# Side-chain replacements in a nanobody against FlaF

The target is the bacterial flagellar biosynthesis regulatory protein FlaF: MPANPLDAYQEVEKATLTGRELEASVLMRAAMRLAELRNNWDAPGRESELDDALRYNQRIWTVFQAELLDEENPLPEEIKRNLISLSAFVDRRTFDVMAFPDADKLDILISINKNIAAGLRGEAA

The starting binder is a nanobody, numbered sequentially along its chain: QVQLVETGGGLVQPGGSLRLSCTASGFTFSNSLVTWYRQAPGKQRELVAVINGNGSSTNYTDSVRGRFTISRDNTKNMVYLQMNSLKPEDTAVYYCNVVFGSSWGQGTQVTVSS

Structure prediction before any mutation:
Amino acid sequence: MPANPLDAYQEVEKATLTGRELEASVLMRAAMRLAELRNNWDAPGRESELDDALRYNQRIWTVFQAELLDEENPLPEEIKRNLISLSAFVDRRTFDVMAFPDADKLDILISINKNIAAGLRGEAA
Amino acid sequence: QVQLVETGGGLVQPGGSLRLSCTASGFTFSNSLVTWYRQAPGKQRELVAVINGNGSSTNYTDSVRGRFTISRDNTKNMVYLQMNSLKPEDTAVYYCNVVFGSSWGQGTQVTVSS
Repeated sequence: MPANPLDAYQEVEKATLTGRELEASVLMRAAMRLAELRNNWDAPGRESELDDALRYNQRIWTVFQAELLDEENPLPEEIKRNLISLSAFVDRRTFDVMAFPDADKLDILISINKNIAAGLRGEAA
Repeated sequence: QVQLVETGGGLVQPGGSLRLSCTASGFTFSNSLVTWYRQAPGKQRELVAVINGNGSSTNYTDSVRGRFTISRDNTKNMVYLQMNSLKPEDTAVYYCNVVFGSSWGQGTQVTVSS
């Protein structure tokens, strides 16, 4: 246990910041996997690697959505609702790419992940 | 402070067209993903269209695909929603939004009525 209340406060604050950085980092990693496929669309194994990358991104958004529904998540409620609406858009796009693959369709998914990651890191403008 | 201002709404007949504009005062959103939402009376707010920071990628909800076009002019700090072939079900208040950068504005009313 921390020796005094200030130490306990600092440990909670660090964990909270690390949690948002972890969310941002995994969103960026998913974006980069999709970007690699975007840039190498005709490479051998693309179909299997695309499926893996899309499912990876889908899992990240599912976990993220659950965290947005958590009452203890400190994001403002309006921002949580915006992100949940965006997650529904991501899900529909993911399904569309799986059914009808097209490299251009990845661009909005990549951009969404990068933008949200920047926002979680406090870089939104 | 971030303020988003939506303009261009109005009353239009079915089949008509409107062009909505969204701008921000107090920050530049040239690298930001911008979304248009709409909310009809008694309904939840729904995402309509999205555009990435440089405008190279767009997406739409199925009900407006082929009829609406989102675009941006980053030199003017503006995002637009061109709405063609309007239907009564498009009647709503339309809002633009930058997820982490803004409060919701007042929106702009679009009414499609014969």

All structures and binding effects here are computed estimates that only experiment could confirm.

Trial 1. Replacing the binder's phenylalanine 100 with threonine, in CDR3, has a strongly unfavorable predicted effect on binding. In the incumbent, the best design so far, the ring lies against five helical FlaF residues: Ile79, Leu83, Ile116, Gly119 and Leu120. With threonine, the complex cannot be modelled reliably. A short, partly polar side chain presumably cannot cover this hydrophobic patch as a broad ring does.

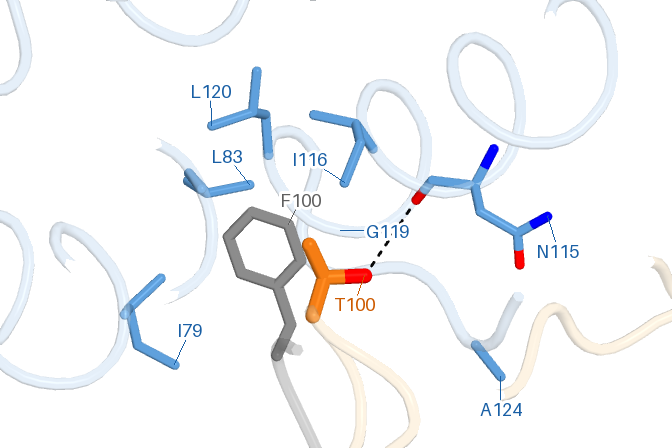
Phenylalanine 100 to threonine, with the old side chain gray, the new one orange and target residues, including Ile79, Leu83, Ile116 and Leu120, blue. Only one of the repeated predictions is pictured each time, with dashes for its possible hydrogen bonds; some don't hold up in repeat predictions, and the text doesn't count them.

Trial 2. In the valine 50 to tryptophan variant, the modelled interaction with the target is greatly weakened. Val50, in CDR2, sits against FlaF's Phe89 and Ile108, whereas the variant has no dependable placement. Both side chains can make nonpolar contacts, so the likely problem is that the much larger indole does not fit where valine does.

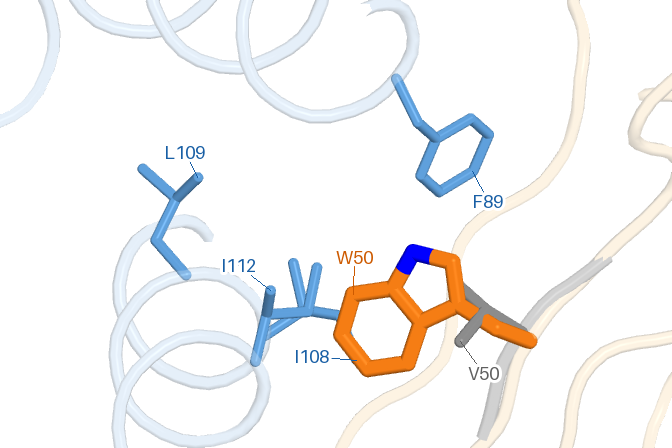
Valine 50 to tryptophan, laid onto the incumbent's pose, with target residues Phe89, Ile108, Leu109 and Ile112.

Trial 3. For phenylalanine 100 to isoleucine, predicted binding is much lower. The ring's contacts around FlaF's Leu83 and Ile116 give way to an uncertain arrangement of the two proteins. Isoleucine is thoroughly hydrophobic, which suggests that this patch also needs the reach or flat shape of phenylalanine.

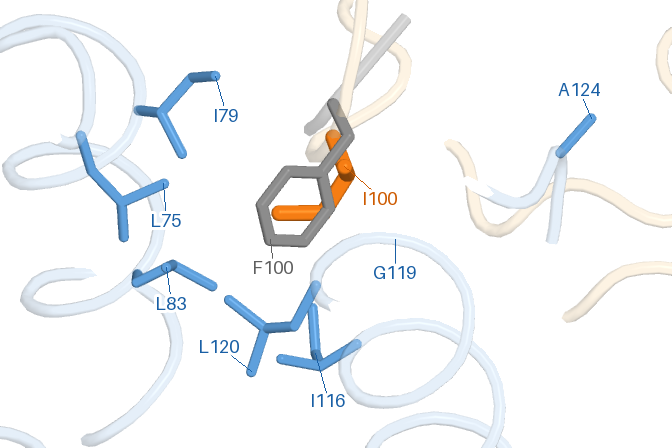
Phenylalanine 100 to isoleucine, with target residues including Ile79, Leu83, Ile116, Gly119 and Leu120.

Trial 4. Changing leucine 33 to serine, in CDR1, is predicted to weaken binding sharply. Leu33 rests on the target's Ile112 and Asn115, and with serine no trustworthy complex emerges. Serine could in principle hydrogen-bond to an asparagine, but it probably offers too little nonpolar surface to cover the neighboring isoleucine.

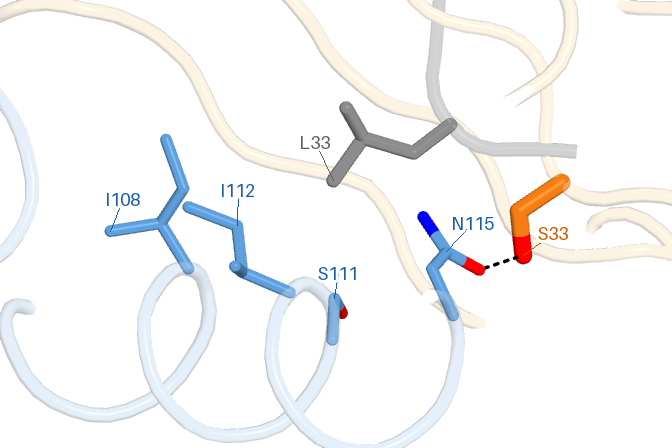
Leucine 33 to serine, with target residues Ile108, Ser111, Ile112 and Asn115.

Trial 5. Asparagine 52 to leucine, in CDR2, comes out as highly unfavorable for predicted binding. The binder's Asn52 makes a hydrogen bond to FlaF's Ser111, and the leucine variant does not settle convincingly on the target. Leucine is of similar size but its side chain can neither donate nor accept that bond, so the loss of a polar partner for the serine is a plausible cause.

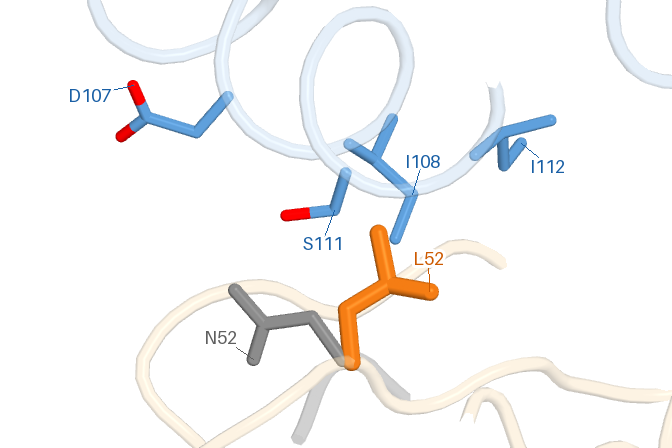
Asparagine 52 to leucine, laid onto the incumbent's pose, with target residues Asp107, Ile108, Ser111 and Ile112.

Trial 6. For phenylalanine 100 to leucine, the calculation gives far weaker binding. Leucine is often a conservative substitute, yet the ring's seat between FlaF's Ile79 and Leu120 is exchanged for a complex of doubtful geometry. Moving the branch point farther out than in isoleucine does not help, which again points to the ring itself.

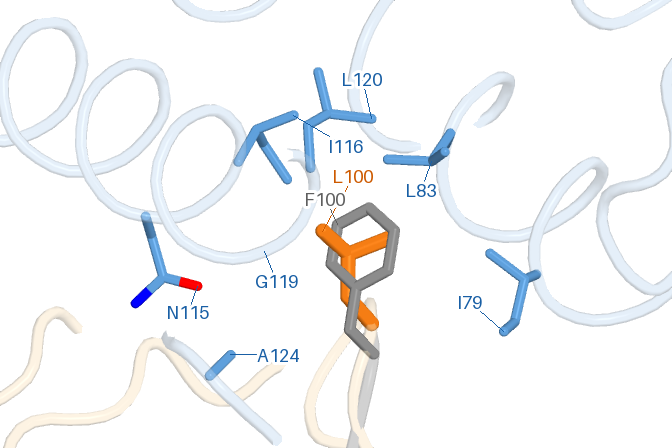
Phenylalanine 100 to leucine, with target residues including Ile79, Leu83, Ile116 and Leu120.

Trial 7. Replacing glycine 101 with asparagine, in CDR3, has a favorable predicted effect on binding. Gly101 has no consistent contact with the target, while Asn101 makes a backbone hydrogen bond to FlaF's Asn82, and the binder's adjacent Ser102 comes against Glu78 of the target. Since the bond uses the backbone, the benefit may be indirect: asparagine is less flexible than glycine and could hold the loop in a suitable conformation. This variant becomes the incumbent.

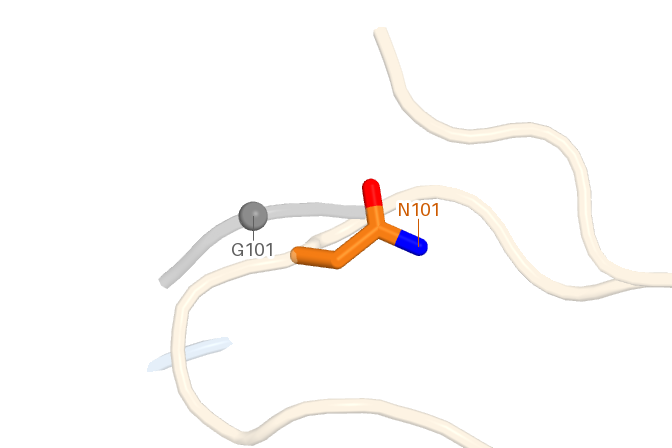
Glycine 101 to asparagine, with no target residue near enough to be drawn.

Trial 8. In the serine 57 to alanine variant, the modelled interaction is strengthened. Ser57, in CDR2, lies against FlaF's Asp107 and Ile108 and hydrogen-bonds to the backbone of the latter. Alanine keeps both packing contacts and gives up the bond. Perhaps that bond scarcely repays the cost of taking a hydroxyl out of water, and a methyl group suits the isoleucine better, though the contacts alone do not explain the gain. Ala57 is carried forward with Asn101.

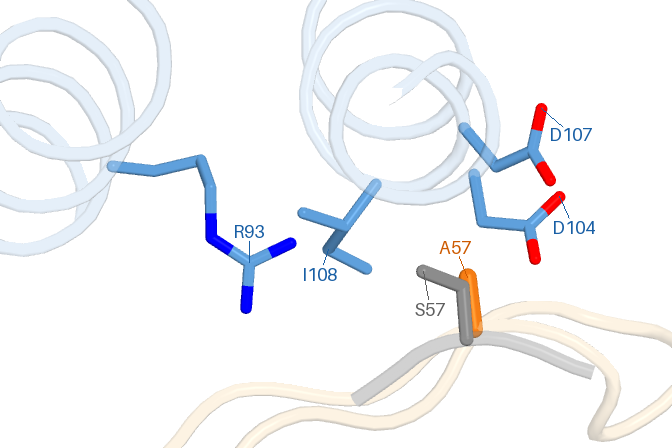
Serine 57 to alanine, with target residues Arg93, Asp104, Asp107 and Ile108.

Trial 9. For serine 102 to glycine, in CDR3, predicted binding holds about steady. In the current incumbent, Ser102 only grazes FlaF's Glu78 and Ile79, and glycine does the same. The serine side chain seems to contribute little at this edge of the interface. With no clear gain, the incumbent keeps it.

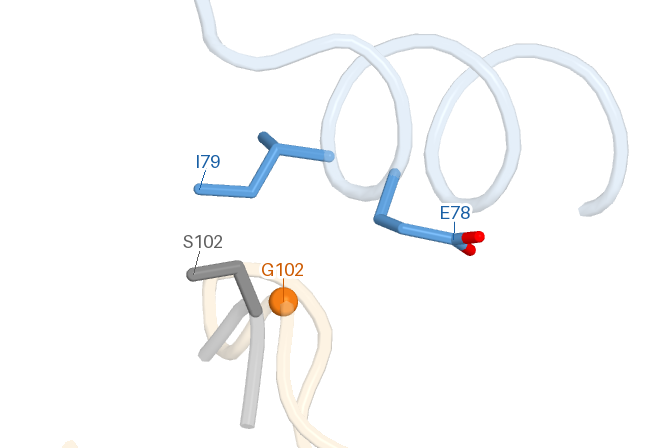
Serine 102 to glycine, with target residues Glu78 and Ile79.

Trial 10. Changing phenylalanine 100 to serine is expected to weaken binding severely. The incumbent still depends on the ring for its contacts with FlaF's Ile79, Leu83, Ile116, Gly119 and Leu120, and the serine variant cannot be placed with any assurance. A small hydroxyl side chain would leave most of that surface uncovered, and the two accepted replacements evidently do not compensate.

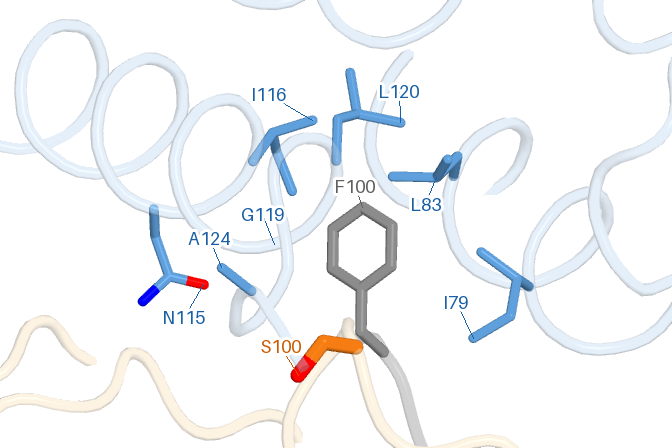
Phenylalanine 100 to serine, with target residues including Ile79, Leu83, Ile116 and Leu120.

Trial 11. Serine 102 to alanine is essentially neutral for predicted binding. Where serine brushes the target's Glu78 and Ile79, alanine makes a firmer contact with Ile79. A methyl group is a sensible neighbor for isoleucine, but the extra contact is apparently too minor to matter. Serine, glycine and alanine serve about equally, and the incumbent stands.

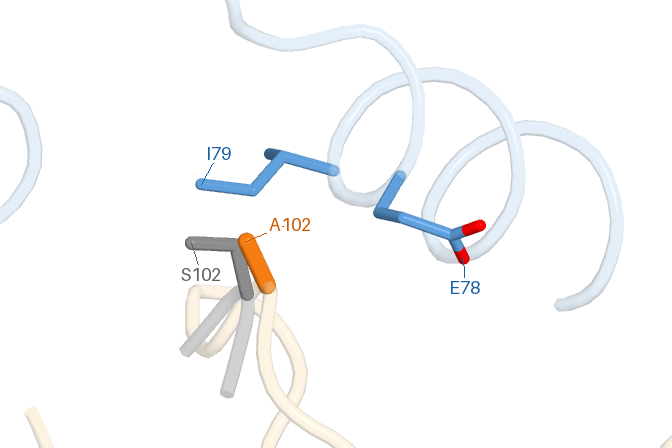
Serine 102 to alanine, with target residues Glu78 and Ile79.

Trial 12. For leucine 33 to asparagine, the computed binding is far weaker. The leucine's packing on FlaF's Ile112 and Asn115 is lost to a model with no well-defined binding mode. Asparagine has roughly leucine's outline but ends in a polar amide. Taken with the serine result, this suggests that the position needs nonpolar character as well as bulk.

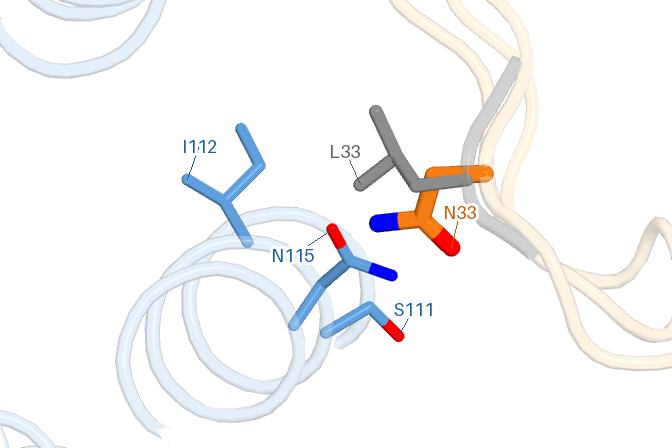
Leucine 33 to asparagine, laid onto the incumbent's pose, with target residues Ser111, Ile112 and Asn115.

Trial 13. Replacing valine 99 with glycine, in CDR3, has a large unfavorable effect on predicted binding. The incumbent's Val99 touches FlaF's Leu83 and Ile116 and makes a backbone hydrogen bond to Asn82, while the glycine variant yields no credible complex. Glycine removes the hydrophobic side chain and also loosens the backbone right beside the binder's Phe100. Either could be responsible, and this trial cannot separate them.

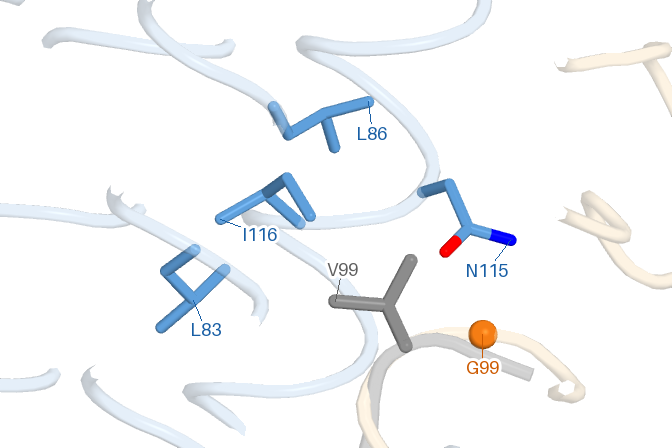
Valine 99 to glycine, laid onto the incumbent's pose, with target residues Leu83, Leu86, Asn115 and Ile116.

Trial 14. In the phenylalanine 100 to arginine variant, the predicted interaction is drastically weakened, and the position of the binder becomes uncertain. Arginine has length and a flat end, but that end is charged. The FlaF residues around the ring, among them Leu83, Ile116 and Leu120, offer no countercharge, so they are probably a poor exchange for the water that arginine would have to shed.

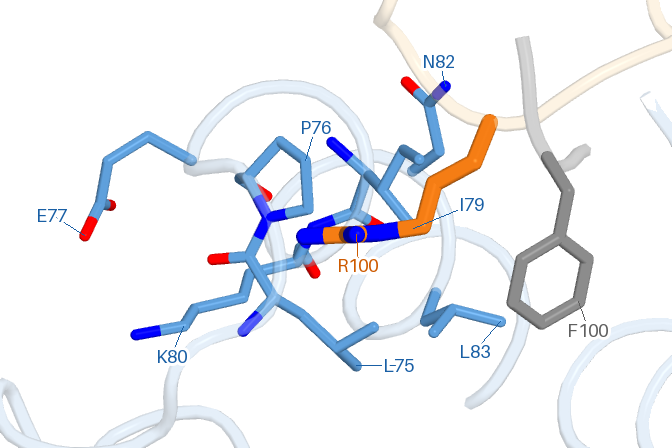
Phenylalanine 100 to arginine, laid onto the incumbent's pose, with target residues including Glu77, Ile79, Lys80 and Leu83.

Trial 15. For leucine 33 to phenylalanine, modelled binding is much lower. Leucine fits against the target's Ile112 and Asn115, but the aromatic variant has no reliable docked arrangement. Hydrophobicity is preserved this time, so the ring is likely too large or the wrong shape. The side chain that suits binder position 100 does not transfer to this site.

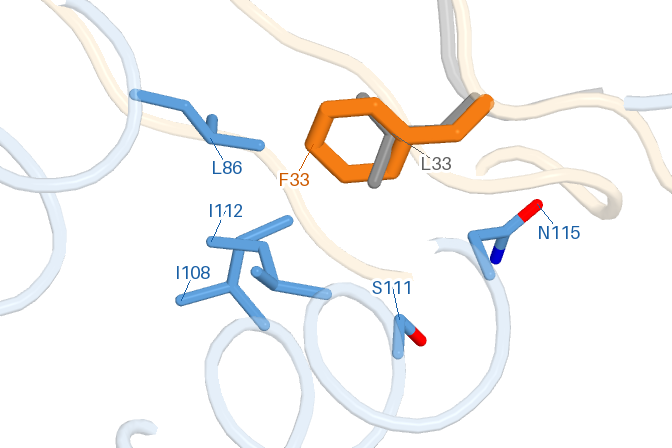
Leucine 33 to phenylalanine, with target residues Leu86, Ile108, Ser111, Ile112 and Asn115.

Trial 16. Changing phenylalanine 100 to glycine is predicted to weaken binding greatly. All five of the ring's contacts disappear, Gly100 makes no lasting contact of its own, and the binder shifts on the target. The neighboring Val99 also loses its backbone hydrogen bond to FlaF's Asn82 and its packing on Leu83. The ring thus appears to anchor this stretch of CDR3, in addition to covering its own patch.

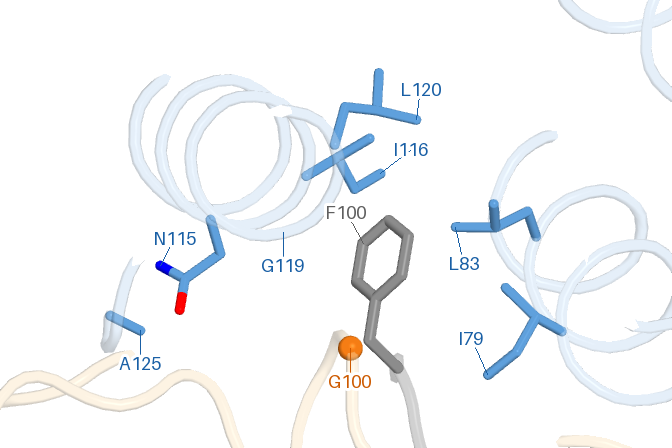
Phenylalanine 100 to glycine, with target residues including Ile79, Leu83, Ile116, Gly119 and Leu120.

Trial 17. Asparagine 59 to glycine, in CDR2, comes out as favorable for predicted binding. Asn59 lies against FlaF's Phe89 and hydrogen-bonds to Arg93, whereas glycine only skims those two and Ile108. The binder's Thr61 also loses its contact with Phe89. These losses do not account for an improvement. Removing the side chain may relieve crowding or avoid burying an amide against the ring, but that is conjecture. The variant becomes the incumbent, with Ala57 and Asn101 retained.

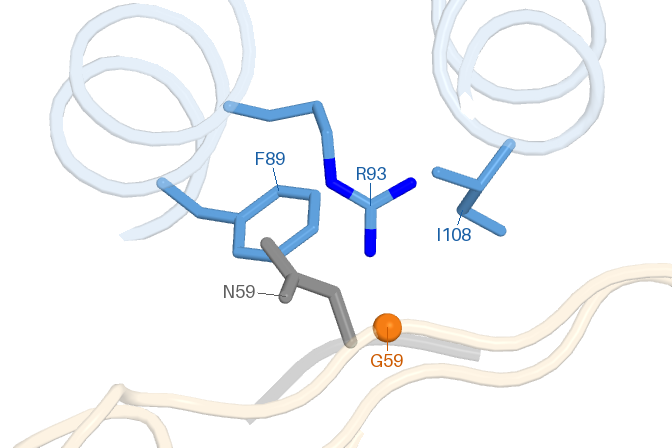
Asparagine 59 to glycine, with target residues Phe89, Arg93 and Ile108.

Trial 18. For leucine 33 to isoleucine, the computed binding is practically unaltered. Isoleucine preserves the contacts with FlaF's Ile112 and Asn115 and adds one with Ser111, without evident benefit. Given the serine, asparagine and phenylalanine results, the site seems to need an aliphatic side chain of about this volume, with some latitude in where it branches. The incumbent keeps leucine.

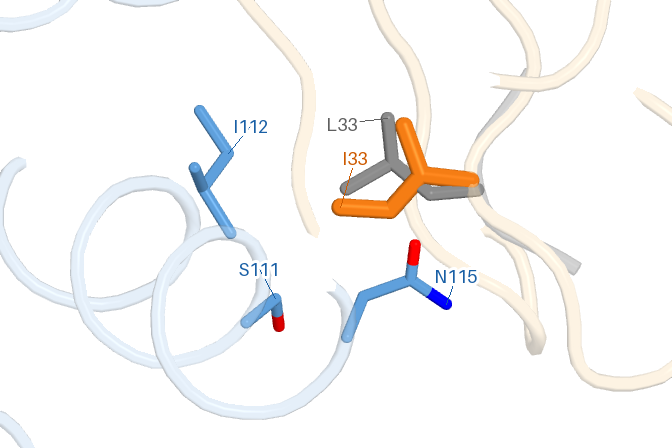
Leucine 33 to isoleucine, with target residues Ser111, Ile112 and Asn115.

The best design overall is the incumbent from trial 17, which combines glycine 101 to asparagine, serine 57 to alanine and asparagine 59 to glycine. It is predicted to bind far better than the starting nanobody, and its interface is modelled with confidence.

Its sequence is: QVQLVETGGGLVQPGGSLRLSCTASGFTFSNSLVTWYRQAPGKQRELVAVINGNGSATGYTDSVRGRFTISRDNTKNMVYLQMNSLKPEDTAVYYCNVVFNSSWGQGTQVTVSS

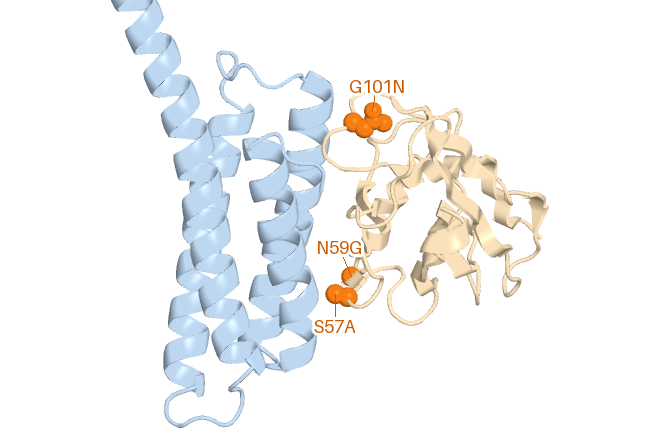
The final complex, with the target pale blue, the binder pale orange and the side chains that differ from the start as orange spheres.

What the predictions favor against FlaF is a close hydrophobic fit to its helical surface. In the binder's CDR3, Phe100 covers the target's Ile79, Leu83, Ile116, Gly119 and Leu120, and none of the aliphatic, polar or charged replacements tried can stand in for it. Val99 supports it against Leu83 and Ile116. Binder position 33 calls for leucine or isoleucine against FlaF's Ile112 and Asn115, and position 50 is better served by compact valine than by tryptophan against Phe89 and Ile108.

The favored polar contacts are the binder's Asn52 to FlaF's Ser111, and the backbone bonds from its Val99 and Asn101 to the target's Asn82. The final model also has framework contributions that no trial tests: Leu47 against FlaF's Ser85, Leu86 and Phe89, a salt bridge from Asp62 to the target's Arg92, and a hydrogen bond from Trp104 to its Glu78. At binder positions 57 and 59, alanine and glycine are preferred even though each sacrifices a hydrogen bond, and position 102 accepts any of the three small residues examined.

The predictions argue against trading away the ring at binder position 100, putting glycine at 99, polar residues at 33 or leucine at 52, and forcing large aromatic side chains into 33 or 50.